Reshaping a nanobody against a Chloroflexota cupin

An arginine on a loop of the target, held between two aspartates of the starting nanobody, was the most distinctive residue of this site. The target was a cupin from Chloroflexota, possibly a single domain of the protein. Every structure and every verdict on binding here came from computation, with no experiment behind it.

The target sequence was: MVKIIKSAELELRPGGTVRFEGEAHGSGASFFHVRDIAGTGAARHVHPYPETWLVLAGRVRFTVGGQDSEAGPGDIVVAPAAVPHQFVSLGPAVLEMVCIHPSPRIVQEDLASGE

The starting nanobody sequence was: QVQLQESGGGLVQAGGSLRLSCAASGNISRIVWMGWYRQAPGKERELVASIFRGRFINYADSVKGRFTISRDNAKNTVYLQMNSLKPEDTAVYYCAADEASDSPRPGSLRDEPDYWGQGTQVTVSS

Predicted starting complex, target first:
Amino acid sequence: MVKIIKSAELELRPGGTVRFEGEAHGSGASFFHVRDIAGTGAARHVHPYPETWLVLAGRVRFTVGGQDSEAGPGDIVVAPAAVPHQFVSLGPAVLEMVCIHPSPRIVQEDLASGE
Amino acid sequence: QVQLQESGGGLVQAGGSLRLSCAASGNISRIVWMGWYRQAPGKERELVASIFRGRFINYADSVKGRFTISRDNAKNTVYLQMNSLKPEDTAVYYCAADEASDSPRPGSLRDEPDYWGQGTQVTVSS
């Protein structure tokens, strides 16, 4: 039997990032569908599994294990397991990307950024 | 405060082995991630091995199969066993560690582990 889930039901805020945690839906994978305006993004964090980002629109600047780079539409970025990473939307277009977690639960450790 | 102290560096011929140690002391209860970086002259610092929550491990492609990271929880020490060393492995090796955060700040691109050791030189001669 097919399951159809409306993404609006999973928005963290209206019109914003969607969080899909597969355990709740009979799926072995989880993801964020990111919608970030310029200057916003994800703080430094780490997972016990690799994370894959598919950029759909806009531009993102990121650091993965100390390596700093940028990506745009159509690019695929892999943040390996146990490697800290972070990103920020560059603008002016809203960053849209899917951040894929090969796990039915999102497992994330946020890291201290220093002061 | 956390202090990290590296040891085990030195001069070795190509094909040889070295074992680096990083002893952590101080308020270490919130340390969740430790890693080894290296920096060769004129190169950017690179992450070569990491360990998350004492068990989830990653290696840079350039060292896979040759380097092994491990942790001794009783001694609060992380090791980097480096086998089959090559001249391109010559670098200063730094231990680094991160604490878990309750208050992450999205949009920051600060890419600095919370704590660094002083570094230990590894020189691989041909």

Numbering runs sequentially along each chain, without an antibody scheme. The arginine was target R44, which formed salt bridges with binder D98 and D111 in CDR3. CDR1 and CDR2 lay against the target around P48, A82 and E109. This design served as the current lead.

The first candidate made three CDR3 changes, A100M, P106L and R110H. A100 had rested on target E109, P106 had grazed target G41 to A43, and R110 had made a backbone hydrogen bond to target Q86. The ranking stayed about level, and the changes were left behind. The methionine still met target E109, and the leucine reached T40, G41 and V88, but the Q86 bond disappeared, so gains and losses may have cancelled.

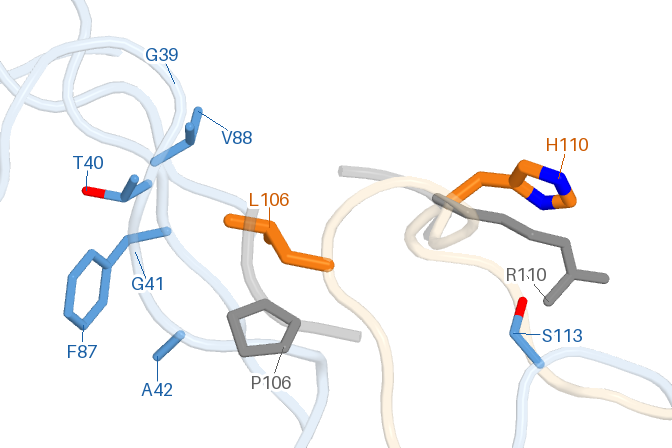
P106L and R110H near target T40, G41 and V88, with old side chains gray, new ones orange and target residues blue. Here and below, any dashes link polar atoms that lie close in one sampled model; the text counts only contacts that most of the models share.

Next came N58V in CDR2, with A100H and L109N in CDR3. N58 had touched target V83, A100 target E109, and L109 target R61, Q86, F87 and V88. This candidate ranked far lower and could not be placed reliably on the target. Swapping a well-packed leucine for a polar residue was a plausible cause, though not an isolated one.

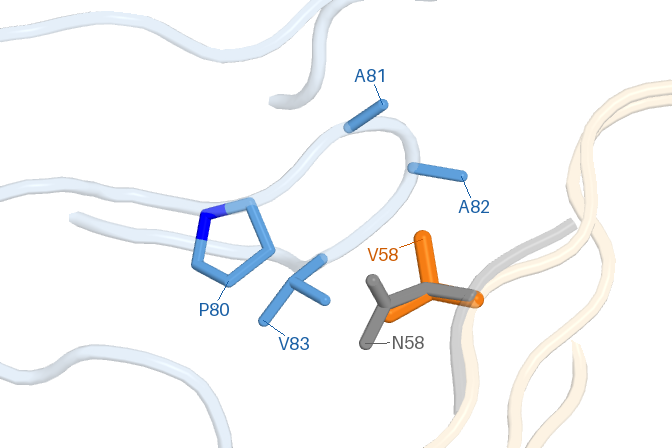
N58V beside target P80, A81, A82 and V83.

The third candidate combined F56L in CDR2 with E99R and D114E in CDR3. F56 had leaned on target P48, E99 had skimmed target D110 to A112, and D114 had met target A112. Predicted affinity decreased sharply. Yet the leucine kept target P48, the arginine made a backbone bond with A112, and the glutamate reached A112 and S113. The contacts did not explain the drop.

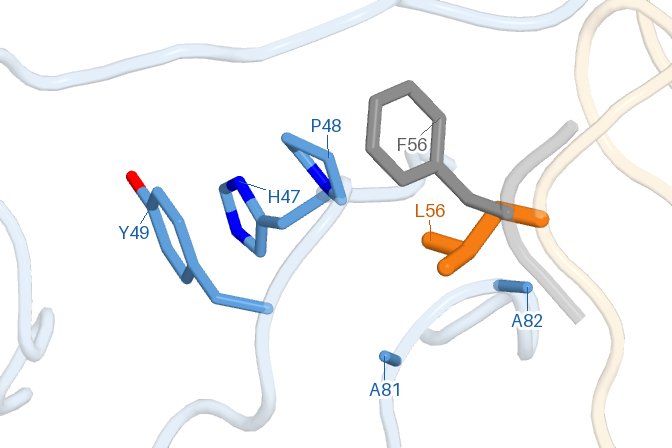
F56L beside target H47, P48 and Y49.

Then F52I was paired with D111Q. In CDR2, F52 had spanned target V46, H47, P48, A82 and E109, while D111 had engaged target T63 and G66 as well as R44. The pair was predicted to diminish binding. The isoleucine lost target P48 and E109, and the glutamine hydrogen bonded to R44, T63 and D68 without a salt bridge. Thinner packing or the missing charge could have been responsible.

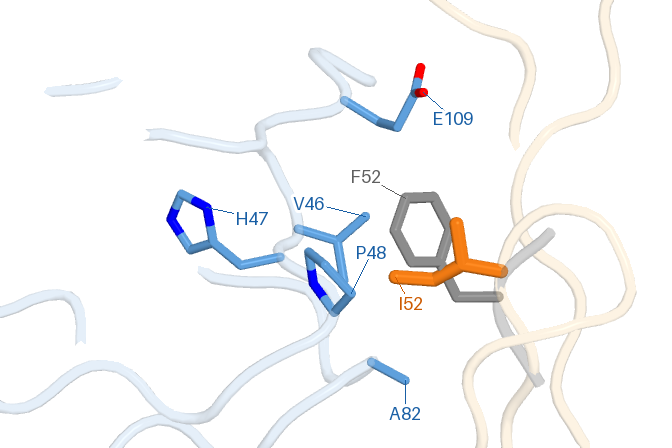
F52I among target V46, H47, P48, A82 and E109.

Another candidate carried W33L in CDR1, with F52W and I57M in CDR2. W33 had hydrogen bonded to the backbone of target A82 and lain against P84, F52 had covered the patch around target P48, and I57 had brushed target A82. It ranked far lower. The leucine kept target P84 but had no side-chain donor for A82. The new tryptophan traded target A82 for V107, and the methionine stayed peripheral. A looser hold on A82 was one likely cost.

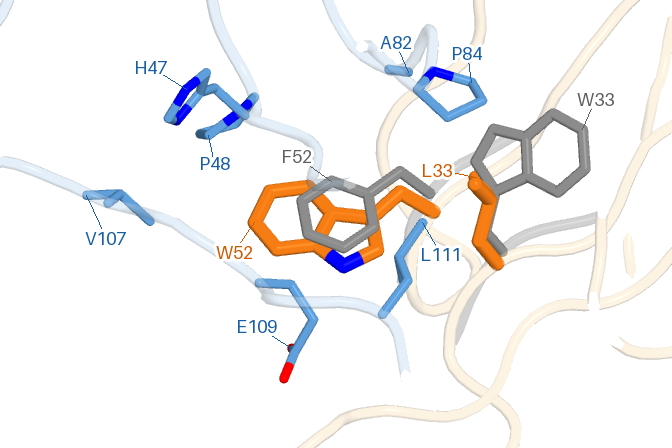
F52W and W33L near target P48, A82, P84 and V107.

The sixth candidate brought S50F in CDR2, with S108G and D114Q in CDR3. S50 had bonded to the backbone of target A82, S108 had grazed target A42 and Q86, and D114 had rested on target A112. These changes were expected to hurt badly, and no dependable binding arrangement emerged. Perhaps a bulky ring could not fit where a small hydroxyl had met the target.

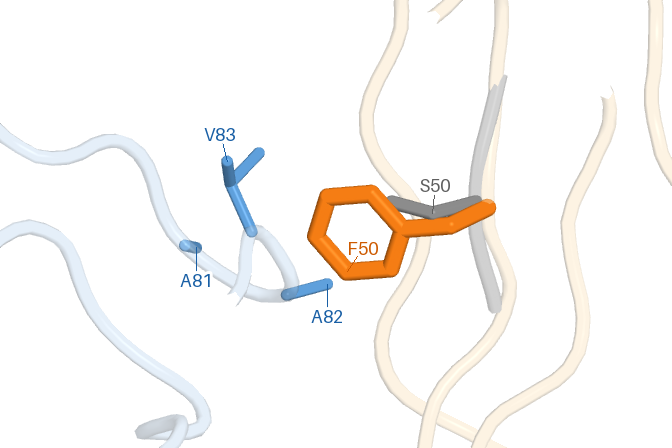
S50F overlaid on the current lead's pose, near target A81, A82 and V83.

S50M followed, together with R53F and E99M. Besides the bond from S50 to target A82, this involved a CDR2 salt bridge from R53 to target E109 and the faint contacts of E99 around target L111. The candidate ranked far lower, with its position on the target uncertain. Neither new CDR2 side chain could supply the earlier polar interaction, which suggested a reason.

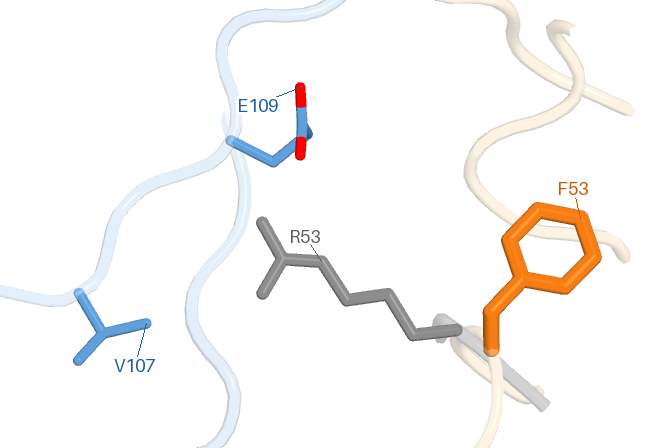
R53F overlaid on the current lead's pose, near target V107 and E109.

The eighth candidate joined W33L to A100L, replacing the tryptophan on target A82 and P84 and the alanine on target E109. Predicted affinity decreased steeply, and the model settled on no convincing complex. Both candidates with W33L had now fared poorly, which pointed toward the tryptophan's hydrogen bond and broad ring without proving the case.

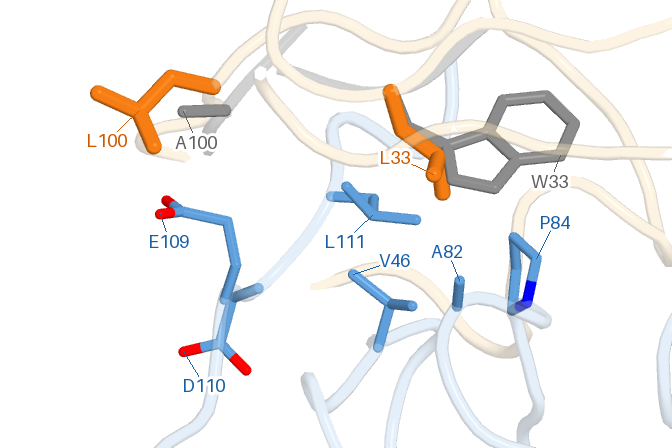
A100L and W33L overlaid on the current lead's pose, near target A82, P84 and E109.

A100L was then combined with F52V. Both old residues had touched target E109, and F52 also V46, H47, P48 and A82. The result ranked far lower. The leucine maintained its contact, but the valine reached only target V46 and A82, and was probably too short to cover the patch.

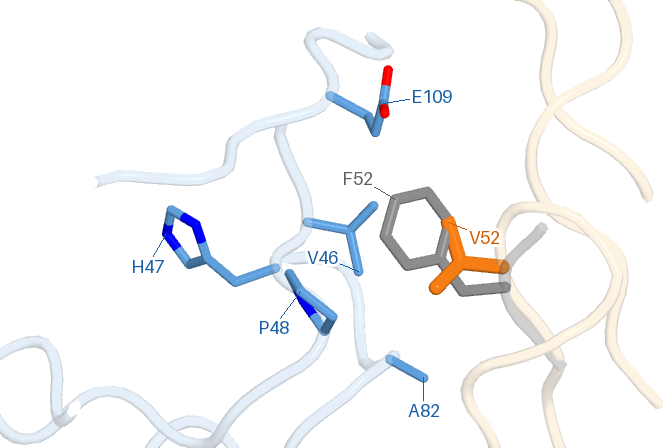
F52V among target V46, H47, P48, A82 and E109.

The tenth candidate tried F52L and R110D, changing that same phenylalanine and the residue with a backbone bond to target Q86. It ranked higher and became the current lead, carrying both changes forward. The leucine retained target V46, P48, A82 and E109, a set that isoleucine, valine and tryptophan had each broken up, so its shape may have suited the patch. The new aspartate only brushed target Q86, but binder D111 took up a backbone bond there, and binder R105 reached target S113. Either change could have produced the gain.

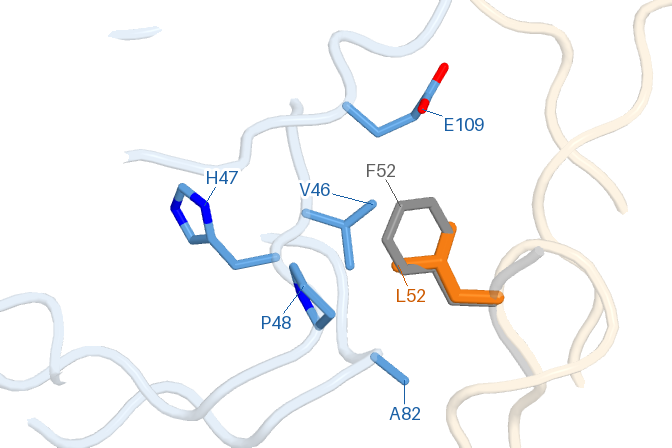
F52L among target V46, H47, P48, A82 and E109.

On that background came V32R in CDR1, with P104N and P113W in CDR3. V32 had sat against target E109 and P113 against target R44, while P104 had no consistent partner. The trio was predicted to diminish binding greatly, and gave no trustworthy placement. Two much larger side chains at existing contacts may have crowded the interface.

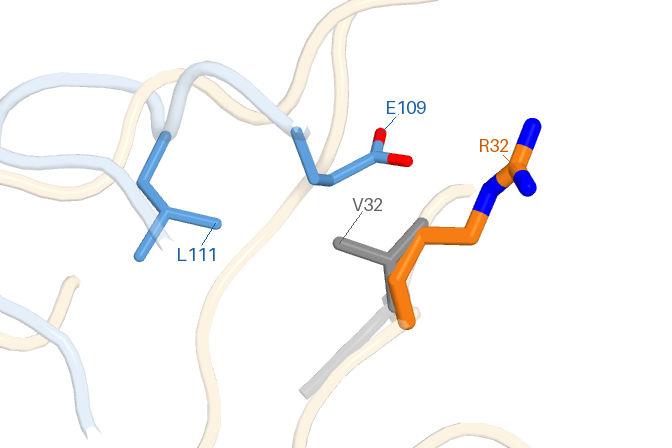
V32R overlaid on the current lead's pose, near target E109 and L111.

The twelfth candidate introduced F56Y, N58Y and D114Q. F56 had touched target P48, N58 target V83, and D114 target A112 and G114, with a hydrogen bond to the latter's backbone. Predicted affinity increased, and all three changes entered the current lead. Binder Y56 stayed on target P48, Y58 spread across target P80, A82 and V83, and Q114 moved to target S113. Binder S108 also gained a backbone bond to target Q86. A ring covering more nonpolar surface at position 58 was an appealing explanation, although that change was never tested alone.

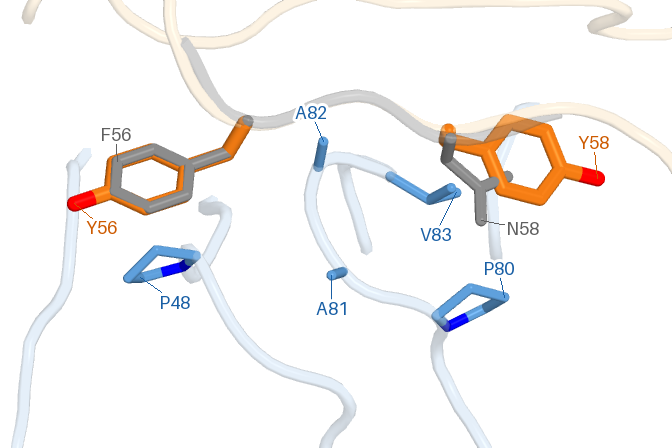
N58Y and F56Y near target P48, P80, A82 and V83.

Next were Y56A, A100M and S101H. Y56 had lain on target P48, and A100 now only skimmed target E109, D110 and A112. In CDR3, S101 had paired backbones with target D110 and touched L111. This set was expected to hurt. The histidine kept those contacts and added target A112, the methionine remained marginal, and the alanine still reached target P48. The contacts gave no clear cause, though alanine would bury less of a proline than a ring would.

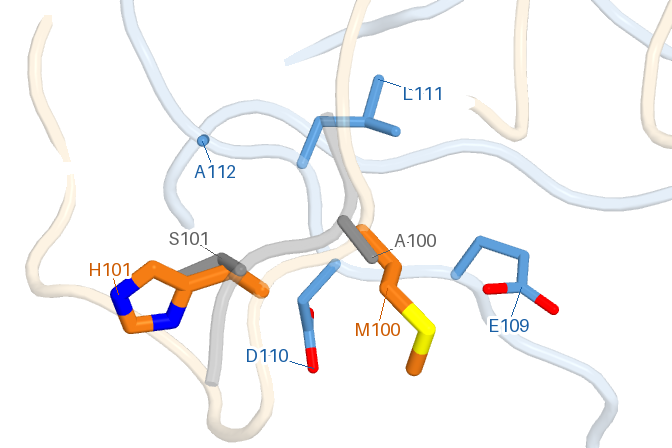
S101H and A100M beside target E109, D110, L111 and A112.

Another candidate placed three tyrosines in CDR3: D98Y, L109Y and D111Y. D98 had formed its salt bridge with target R44 and touched L111, L109 had rested on target R61 and V88, and D111 had engaged target R44, Q86 and S113. It ranked lower. Binder Y109 gained hydrogen bonds to target F62, T63 and D68, and the other tyrosines both bonded to R44. Those neutral contacts may not have repaid the loss of negative charge beside the arginine, or of backbone bonds to target Q86 and G114.

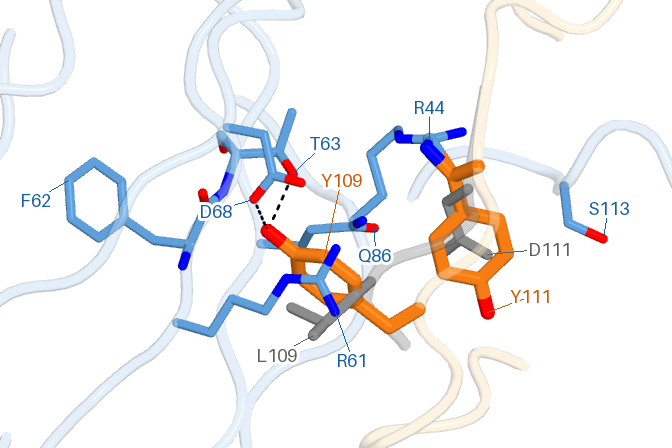
L109Y and D111Y near target R44, R61, T63, D68 and Q86.

The fifteenth candidate carried R53K, D98S and G107K. R53 and D98 had made salt bridges with target E109 and R44 respectively, and G107 in CDR3 had grazed target G41 to A43, F87 and V88. Predicted affinity decreased. Binder K53 preserved its bridge and K107 only brushed target G39 and T40, while S98 offered target R44 a neutral hydrogen bond. The lost charge at position 98 was again a reasonable suspect.

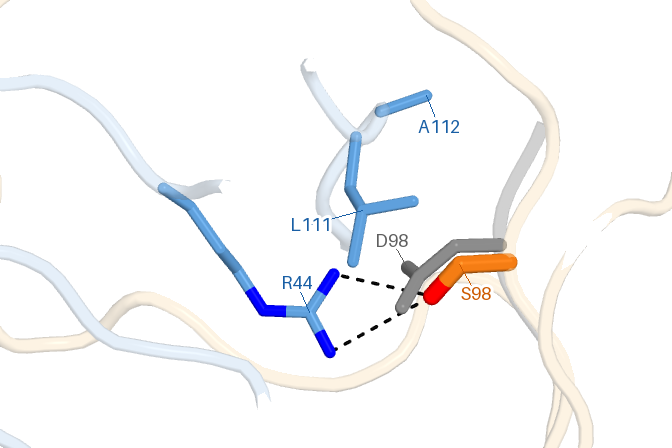
D98S beside target R44, L111 and A112.

The best design overall was the twelfth candidate, carrying F52L, F56Y, N58Y, R110D and D114Q. It ranked far higher than the start, and its interface was modelled with confidence.

Its sequence was: QVQLQESGGGLVQAGGSLRLSCAASGNISRIVWMGWYRQAPGKERELVASILRGRYIYYADSVKGRFTISRDNAKNTVYLQMNSLKPEDTAVYYCAADEASDSPRPGSLDDEPQYWGQGTQVTVSS

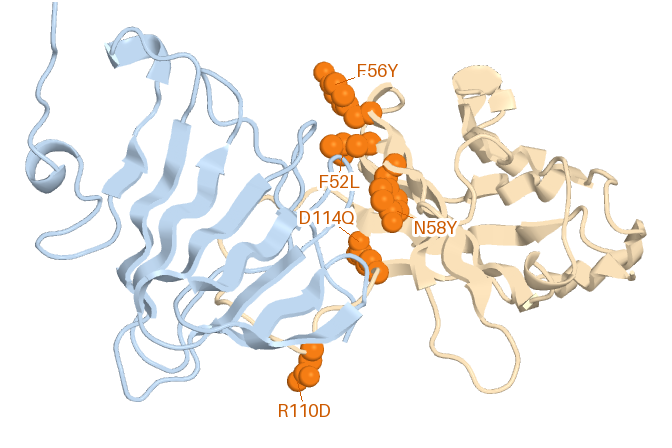
The whole final complex, with the target pale blue, the binder pale orange and side chains that differ from the start as orange spheres.

So what did this target want? Because changes always came in groups, the lessons for single positions remained inferences. The predictions favored complementary charges, with binder aspartates at 98 and 111 beside target R44 and a positive residue at 53 facing target E109. They favored binder W33 and S50 as hydrogen bond partners for the backbone of target A82. For packing, they favored leucine at binder 52 across target V46, P48 and A82, tyrosines at 56 and 58 over target P48 and P80 to V83, and leucine at 109 on target R61 and V88. They went against designs that put bulk at binder 32, 50 or 113, used valine, isoleucine or tryptophan at 52, removed the rings at 33 or 56, or gave up a salt bridge, even when new contacts appeared in exchange.